A binder for this site on L-rhamnose mutarotase from an Acidobacteriota bacterium faces a mixed chemical problem. The helices and loops of the site place nonpolar side chains, which favor burial, among charged and polar groups, which are costly to remove from water unless they find a partner.

Target sequence: MSSSSNTTRHVMTLDLKADPRGIAAYRRHHGRIFPEVRDSLLRVGVLRMDIYQLERRLVMVMDTKEGFDLERSFAAHVASHPRCAEWEALMKTFQRAPPGARPGQLWTPMESIFRLEPRSSRAPRTRGRRSRPRRVR

Starting minibinder, 72 residues: DDDTDKYKVRVFMDNFGIVFIIVENEKGESLGFIEYPNGKEPYIEKDLSPKQRKKIVKKILKEIKKLEKENQ

Structure prediction before any mutation:
Amino acid sequence: MSSSSNTTRHVMTLDLKADPRGIAAYRRHHGRIFPEVRDSLLRVGVLRMDIYQLERRLVMVMDTKEGFDLERSFAAHVASHPRCAEWEALMKTFQRAPPGARPGQLWTPMESIFRLEPRSSRAPRTRGRRSRPRRVR
Amino acid sequence: DDDTDKYKVRVFMDNFGIVFIIVENEKGESLGFIEYPNGKEPYIEKDLSPKQRKKIVKKILKEIKKLEKENQ
Repeated sequence: MSSSSNTTRHVMTLDLKADPRGIAAYRRHHGRIFPEVRDSLLRVGVLRMDIYQLERRLVMVMDTKEGFDLERSFAAHVASHPRCAEWEALMKTFQRAPPGARPGQLWTPMESIFRLEPRSSRAPRTRGRRSRPRRVR
Repeated sequence: DDDTDKYKVRVFMDNFGIVFIIVENEKGESLGFIEYPNGKEPYIEKDLSPKQRKKIVKKILKEIKKLEKENQ
């Protein structure tokens, strides 16, 4: 009936170009994104999206519904409305590929290397029973 | 070996009424931009030659001229 594994978490990173005007513009635009972009992201299955910044480094944490595919769903999103394509082109103006990106890639998935789960009330201190965390793709 | 003749200009208006004038190379990579009308000087990528910089500025100024004409 209910399962916490019905969603997928994506953690991605991106850099901003080293230009204070571009950084300010990027931040300003995320204070009020194009309504068509917001609506399209929700429509293709994004449940939650947070973007964090440290200097020029960005980290996005995004939860998506089951069946969401990063490449296919994002392409559908960008193609869904002229304003979504405009938003994408505008954002690329300020962005820079982070270390480890594939050619042409901007937002780059990060690998999960550790997860601490809370102790289950049904899992005693022995390790014979386990609740396995779901790995993020 | 400077391919400035192939530079393209893209113009976007955001929801705040700010216009971005963006100069891209043939590959679609942004080389520089300015905000219109409030931007005082363009951002231009650091690793470009003086010839490339002049071309970007020229393209931006031409586009600003068009926008000012439309507002008259």

All structures and outcomes described here are computed predictions, and binding has not been measured. Each design is made from, and compared with, the best sequence so far, called the incumbent.

## Design 1: E45G

Glycine replaces the binder's loop residue E45, whose contacts are unknown because the starting sequence cannot be placed reliably on the target. The replacement is predicted to impair binding. The variant's placement is also uncertain, so no structural explanation is available.

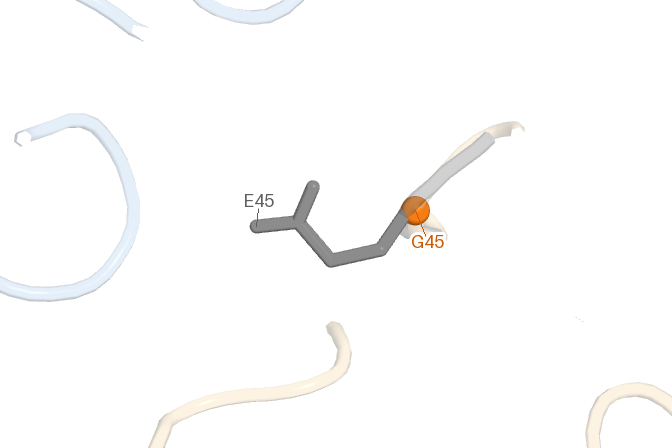
E45G, with the old binder laid onto the new pose; close-ups show old side chains in gray, new ones in orange and target residues in blue, though none is near enough here. Dashes in these pictures mark polar contacts in a single prediction; the description keeps to bonds found in a majority of the models.

## Design 2: D14Q and Y43R

The binder's D14, on strand 1, becomes glutamine, and its loop residue Y43 becomes arginine; neither has assignable contacts beforehand. Together they are expected to hurt. The complex remains ill defined, and the two effects cannot be separated.

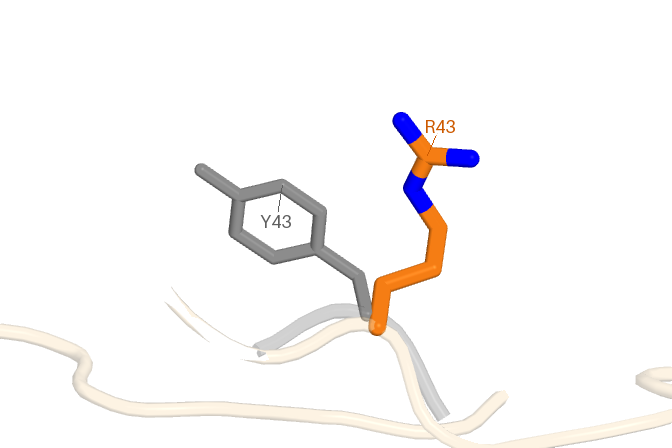
Y43R, with the old binder laid onto the new pose and no target residue near enough to draw.

## Design 3: N15L

Leucine replaces the binder's N15, another loop residue without known partners. Binding is predicted to be impaired, and the starting sequence remains the incumbent. With no dependable binding geometry, the cost of exchanging an amide for a hydrocarbon goes unexplained.

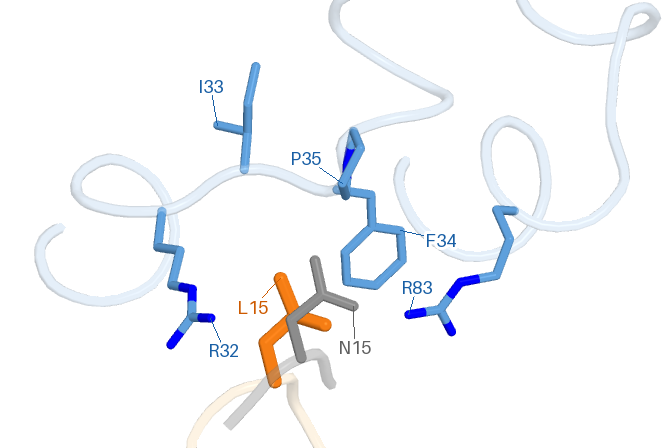
N15L, shown with target R32, I33, F34, P35 and R83.

## Design 4: F20Y and F33Y

The binder's F20 on strand 2 and F33 on strand 3, neither with defined contacts, each gain a hydroxyl. The pair is predicted to improve binding greatly, and this design becomes the incumbent.

The binder now takes a well-defined position. Its Y20 hydrogen bonds to target R28 and H29 while resting against L90 and F94. Its Y33 hydrogen bonds to target D19 and lies against T93 and F94. Tyrosine plausibly suits this surface because the ring covers nonpolar atoms while the hydroxyl reaches their polar neighbors. Neither replacement can be credited alone.

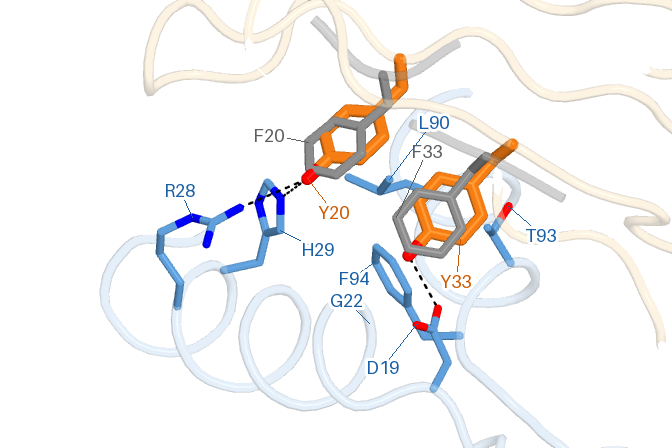
F20Y and F33Y, shown with target D19, G22, R28, H29, L90, T93 and F94.

## Design 5: D14T

The binder's D14, which hydrogen bonds to target H29 and sits against H29 and F34, becomes threonine. This is expected to hurt severely. The variant has no reliable placement, perhaps because a neutral, branched side chain cannot reproduce the carboxylate's interaction with the histidine.

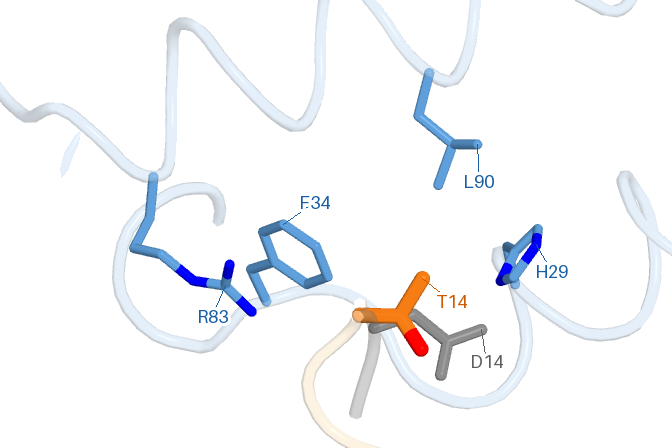
D14T, shown with target H29, F34, R83 and L90.

## Design 6: E41D

The binder's loop residue E41, linked to target R21 by a backbone hydrogen bond, is shortened to aspartate. Predicted binding is essentially unchanged, and the incumbent keeps E41. The bond persists, consistent with a main-chain interaction that depends little on side-chain length.

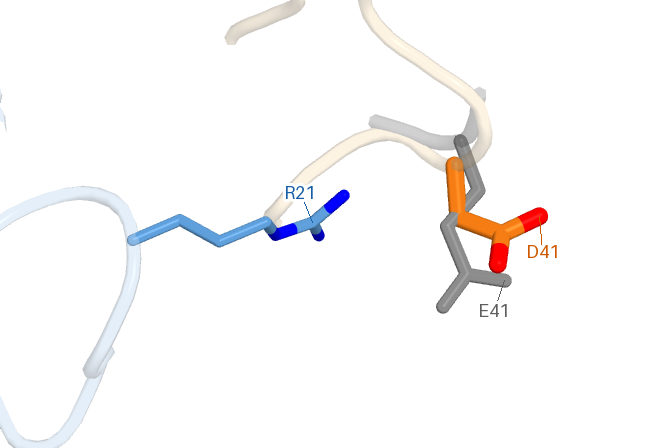
E41D, shown with target R21.

## Design 7: F16I

Isoleucine replaces the binder's F16, a loop residue whose ring lies against target R28, H29 and R32. The change is predicted to impair binding strongly.

I16 reaches only R28 on the target. Binder Y33 gains contact with target D19, but binder D14 loses target F34, and binder N15 loses its backbone hydrogen bond to target R32. The broad, flat ring probably both covers this surface and steadies the surrounding loop.

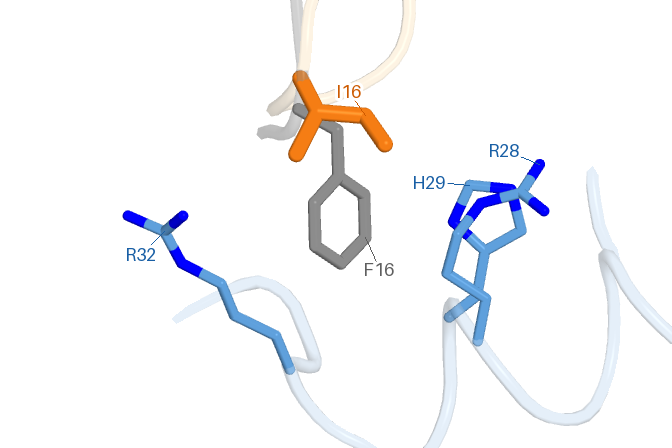
F16I, shown with target R28, H29 and R32.

## Design 8: Y20I

The binder's Y20, hydrogen bonded to target R28 and H29 and seated on L90 and F94, becomes isoleucine. This is expected neither to help nor to hurt appreciably, so Y20 stays.

I20 only grazes target H29 and L90. Elsewhere, binder F12 and I22 gain contact with target F34 and A89, respectively, and binder Y33 switches its hydrogen bond from target D19 to H29. That histidine loses its bond to binder D14 and its contact with binder F16. The gains may offset the losses.

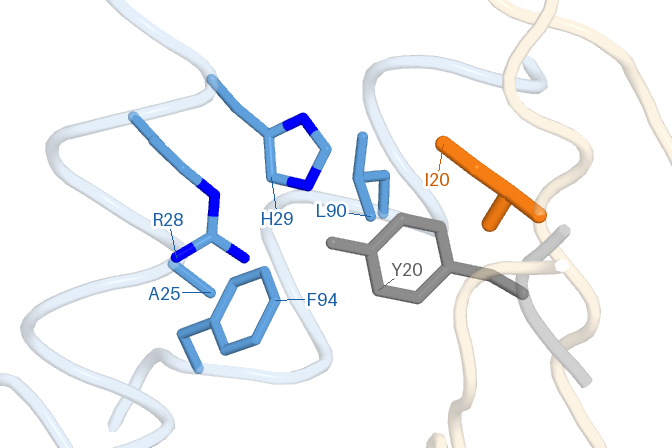
Y20I, shown with target A25, R28, H29, L90 and F94.

## Design 9: E45R

In the incumbent, E45 lies against target K17 and forms salt bridges with K17 and R96. Reversing its charge with arginine is predicted to impair binding severely. No clear binding geometry survives, most likely because attraction to a basic patch has turned into repulsion.

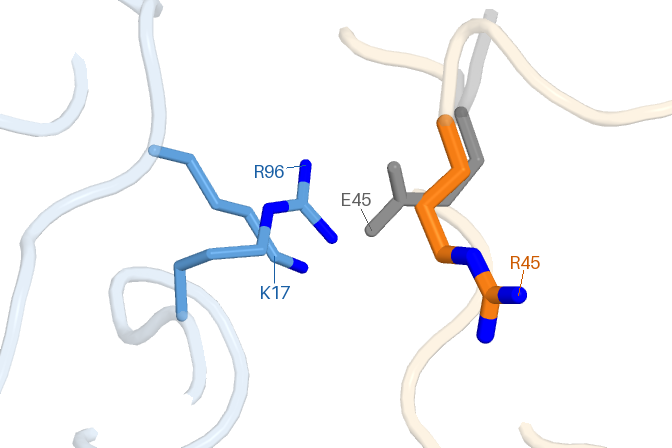
E45R, laid onto the earlier design's pose, with target K17 and R96.

## Design 10: D14G

Glycine removes the side chain with which binder D14 engages target H29 and F34. The replacement is expected to hurt greatly. As with threonine, the binder's position becomes uncertain. The two results suggest a need for aspartate's particular shape and hydrogen bonding, although glycine may also loosen the strand.

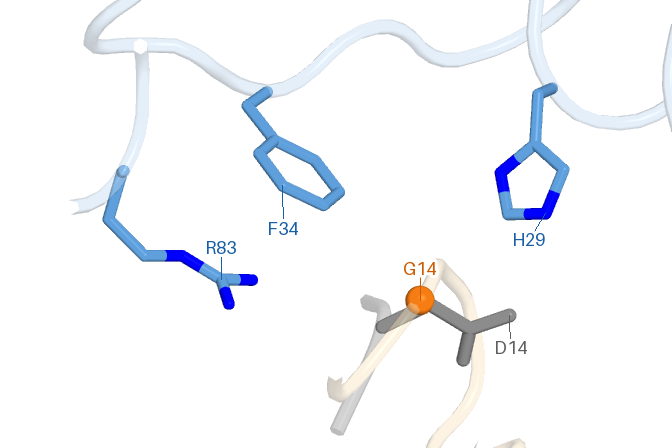
D14G, laid onto the earlier design's pose, with target H29, F34 and R83.

## Design 11: M13K

On strand 1, the binder's M13 makes a backbone hydrogen bond to target R83. Lysine here is predicted to improve binding, and it joins the two tyrosines in the incumbent.

K13 keeps the same bond and adds no contact, so the interface does not explain the gain. One possibility is that a charged side chain suits a position facing water better than methionine does.

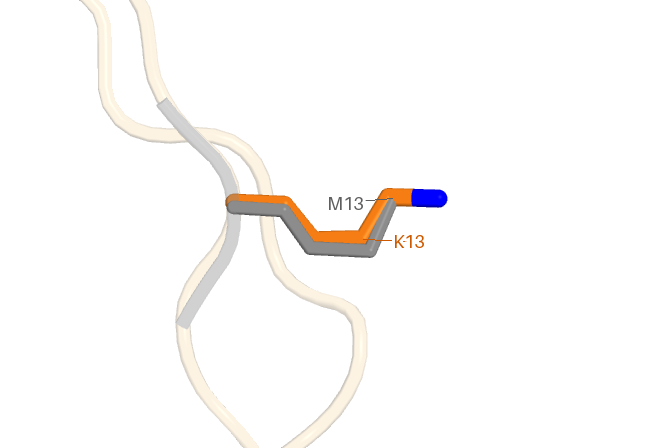
M13K, with no target residue near enough to draw.

## Design 12: F12K

Lysine replaces the adjacent binder residue, F12, which rests against target E86 and L90. Predicted binding is heavily impaired. The variant cannot be positioned with confidence, despite the prospect of pairing with target E86. Losing nonpolar cover for the leucine and partly burying a charge may outweigh any such attraction.

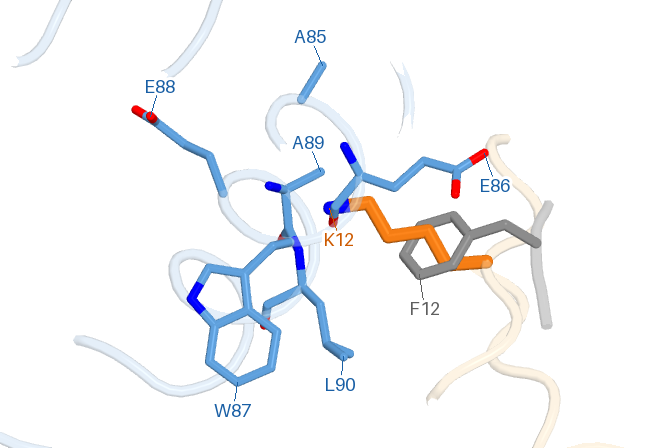
F12K, laid onto the earlier design's pose, with target residues A85 through L90.

## Design 13: S30D

The binder's loop residue S30 touches target T93 and hydrogen bonds to it. Aspartate in its place is expected to hurt substantially. The complex is no longer well defined, possibly because a larger, strongly hydrated carboxylate is hard to accommodate so close to the target helix.

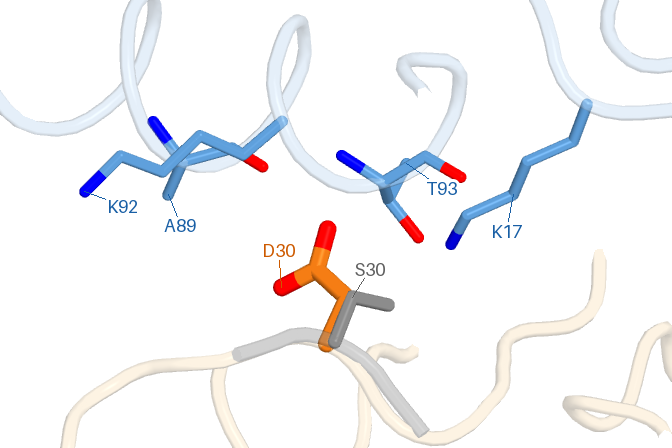
S30D, laid onto the earlier design's pose, with target K17, A89, K92 and T93.

## Design 14: Y43F

The binder's Y43, lying against target K17 and D19, loses its hydroxyl. The replacement is predicted to impair binding.

F43 keeps both neighbors, but the backbone hydrogen bond from binder K13 to target R83 disappears, as does the bond from binder S30 to target T93. The local contacts do not account for the result; a small shift of the whole binder might.

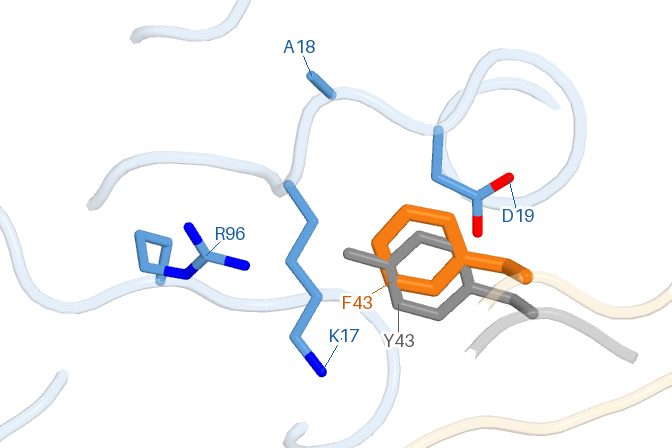
Y43F, shown with target K17, A18, D19 and R96.

## Design 15: Y20L

Leucine replaces the binder's Y20, which spans the target's polar R28 and H29 and nonpolar L90 and F94. This is expected to hurt badly.

L20 retains only target F94. Binder Y33 gains contact with target G22, but binder K13 and N15 lose their hydrogen bonds to target R83, and N15 also leaves target F34. Since isoleucine is tolerated, albeit before M13K, the missing hydroxyl is an insufficient explanation. Leucine's different branching may prevent a comparable compensating rearrangement.

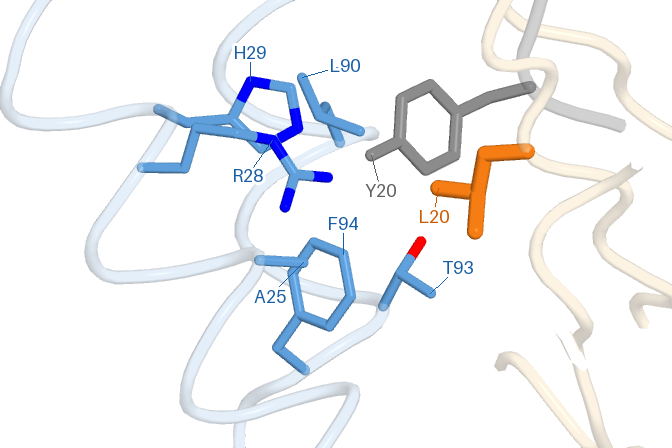
Y20L, shown with target A25, R28, H29, L90, T93 and F94.

## Design 16: Y43R

Arginine, now as a single replacement, takes the place of binder Y43 beside target K17 and D19. Binding is predicted to stay about the same, and the incumbent retains tyrosine.

R43 forms a salt bridge with target D19 but also approaches the like charge of target R21. Binder Y20 loses its hydrogen bond to target R28, and binder Y33 loses those to target D19 and the G22 backbone. These costs appear to cancel the new attraction.

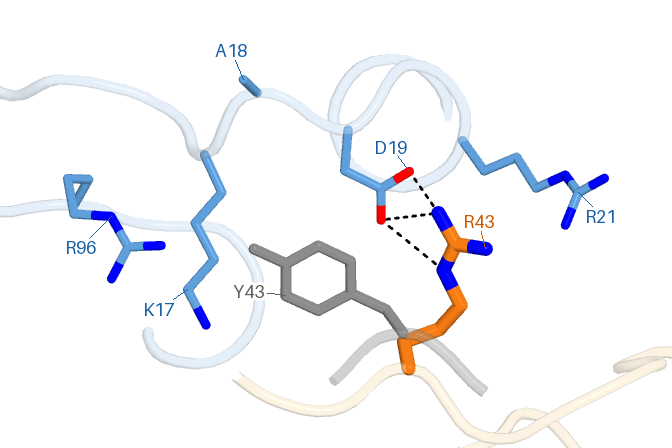
Y43R, shown with target K17, A18, D19, R21 and R96.

## Design 17: F12Y

A hydroxyl is added to binder F12, the ring that meets target E86 and L90. The addition is predicted to impair binding sharply.

Y12 touches the same residues, yet binder R10 parts from target A89, and binder K13 and S30 lose their hydrogen bonds to target R83 and T93, respectively. The hydroxyl finds no bonding partner on the target, and its added length may displace strand 1.

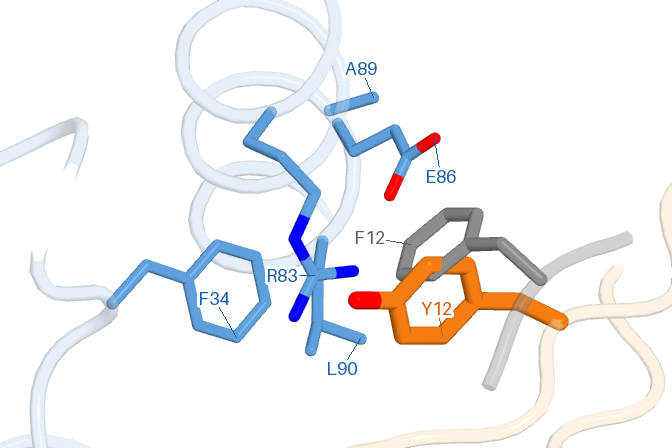
F12Y, shown with target F34, R83, E86, A89 and L90.

## Design 18: F12I

Isoleucine replaces the same binder ring, F12, against target E86 and L90. This is expected to help, and the design becomes the incumbent.

I12 preserves both contacts and adds target A89, although binder S30 loses its hydrogen bond to target T93. A compact nonpolar side chain seems to fit this helix face better than an aromatic or charged one, and isoleucine's preference for strands may contribute.

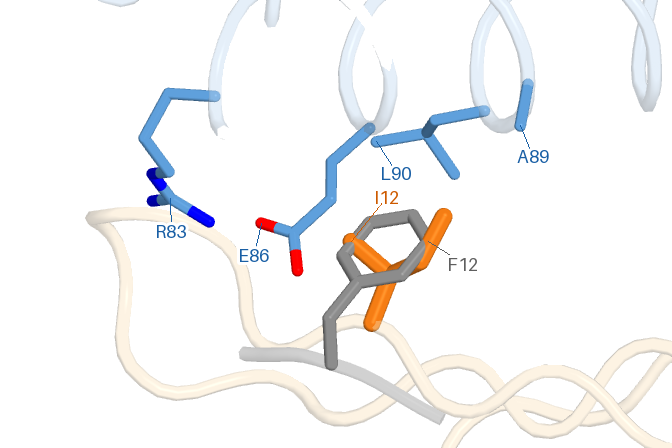
F12I, shown with target R83, E86, A89 and L90.

## The best design and what the target favors

Design 18 is the best overall. It carries F12I, M13K, F20Y and F33Y, has a confidently modelled interface, and is predicted to bind far better than the starting sequence.

Final sequence: DDDTDKYKVRVIKDNFGIVYIIVENEKGESLGYIEYPNGKEPYIEKDLSPKQRKKIVKKILKEIKKLEKENQ

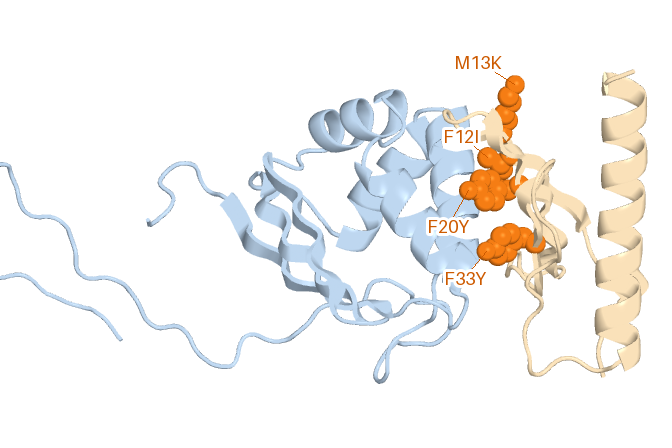
The final complex, with the target in pale blue, the binder in pale orange and the side chains that differ from the start as orange spheres.

The predictions favor a binder that covers the target's A89, L90, T93 and F94 while hydrogen bonding to nearby polar groups. Compact, nonpolar isoleucine serves best among the residues tried at binder position 12, and tyrosines at 20 and 33 together supply both kinds of interaction. Around target H29, the preferred binder residues are aspartate at 14 and a phenylalanine ring at 16. Glutamate at binder position 45 complements target K17 and R96, and lysine is preferred to methionine at binder position 13 for reasons the contacts leave open.

The binder is predicted to tolerate aspartate at 41, arginine at 43 and isoleucine at 20, each tried separately. The predictions disfavor lysine or tyrosine at 12, threonine or glycine at 14, isoleucine at 16, leucine at 20, aspartate at 30, phenylalanine at 43, and removal or reversal of the charge at 45.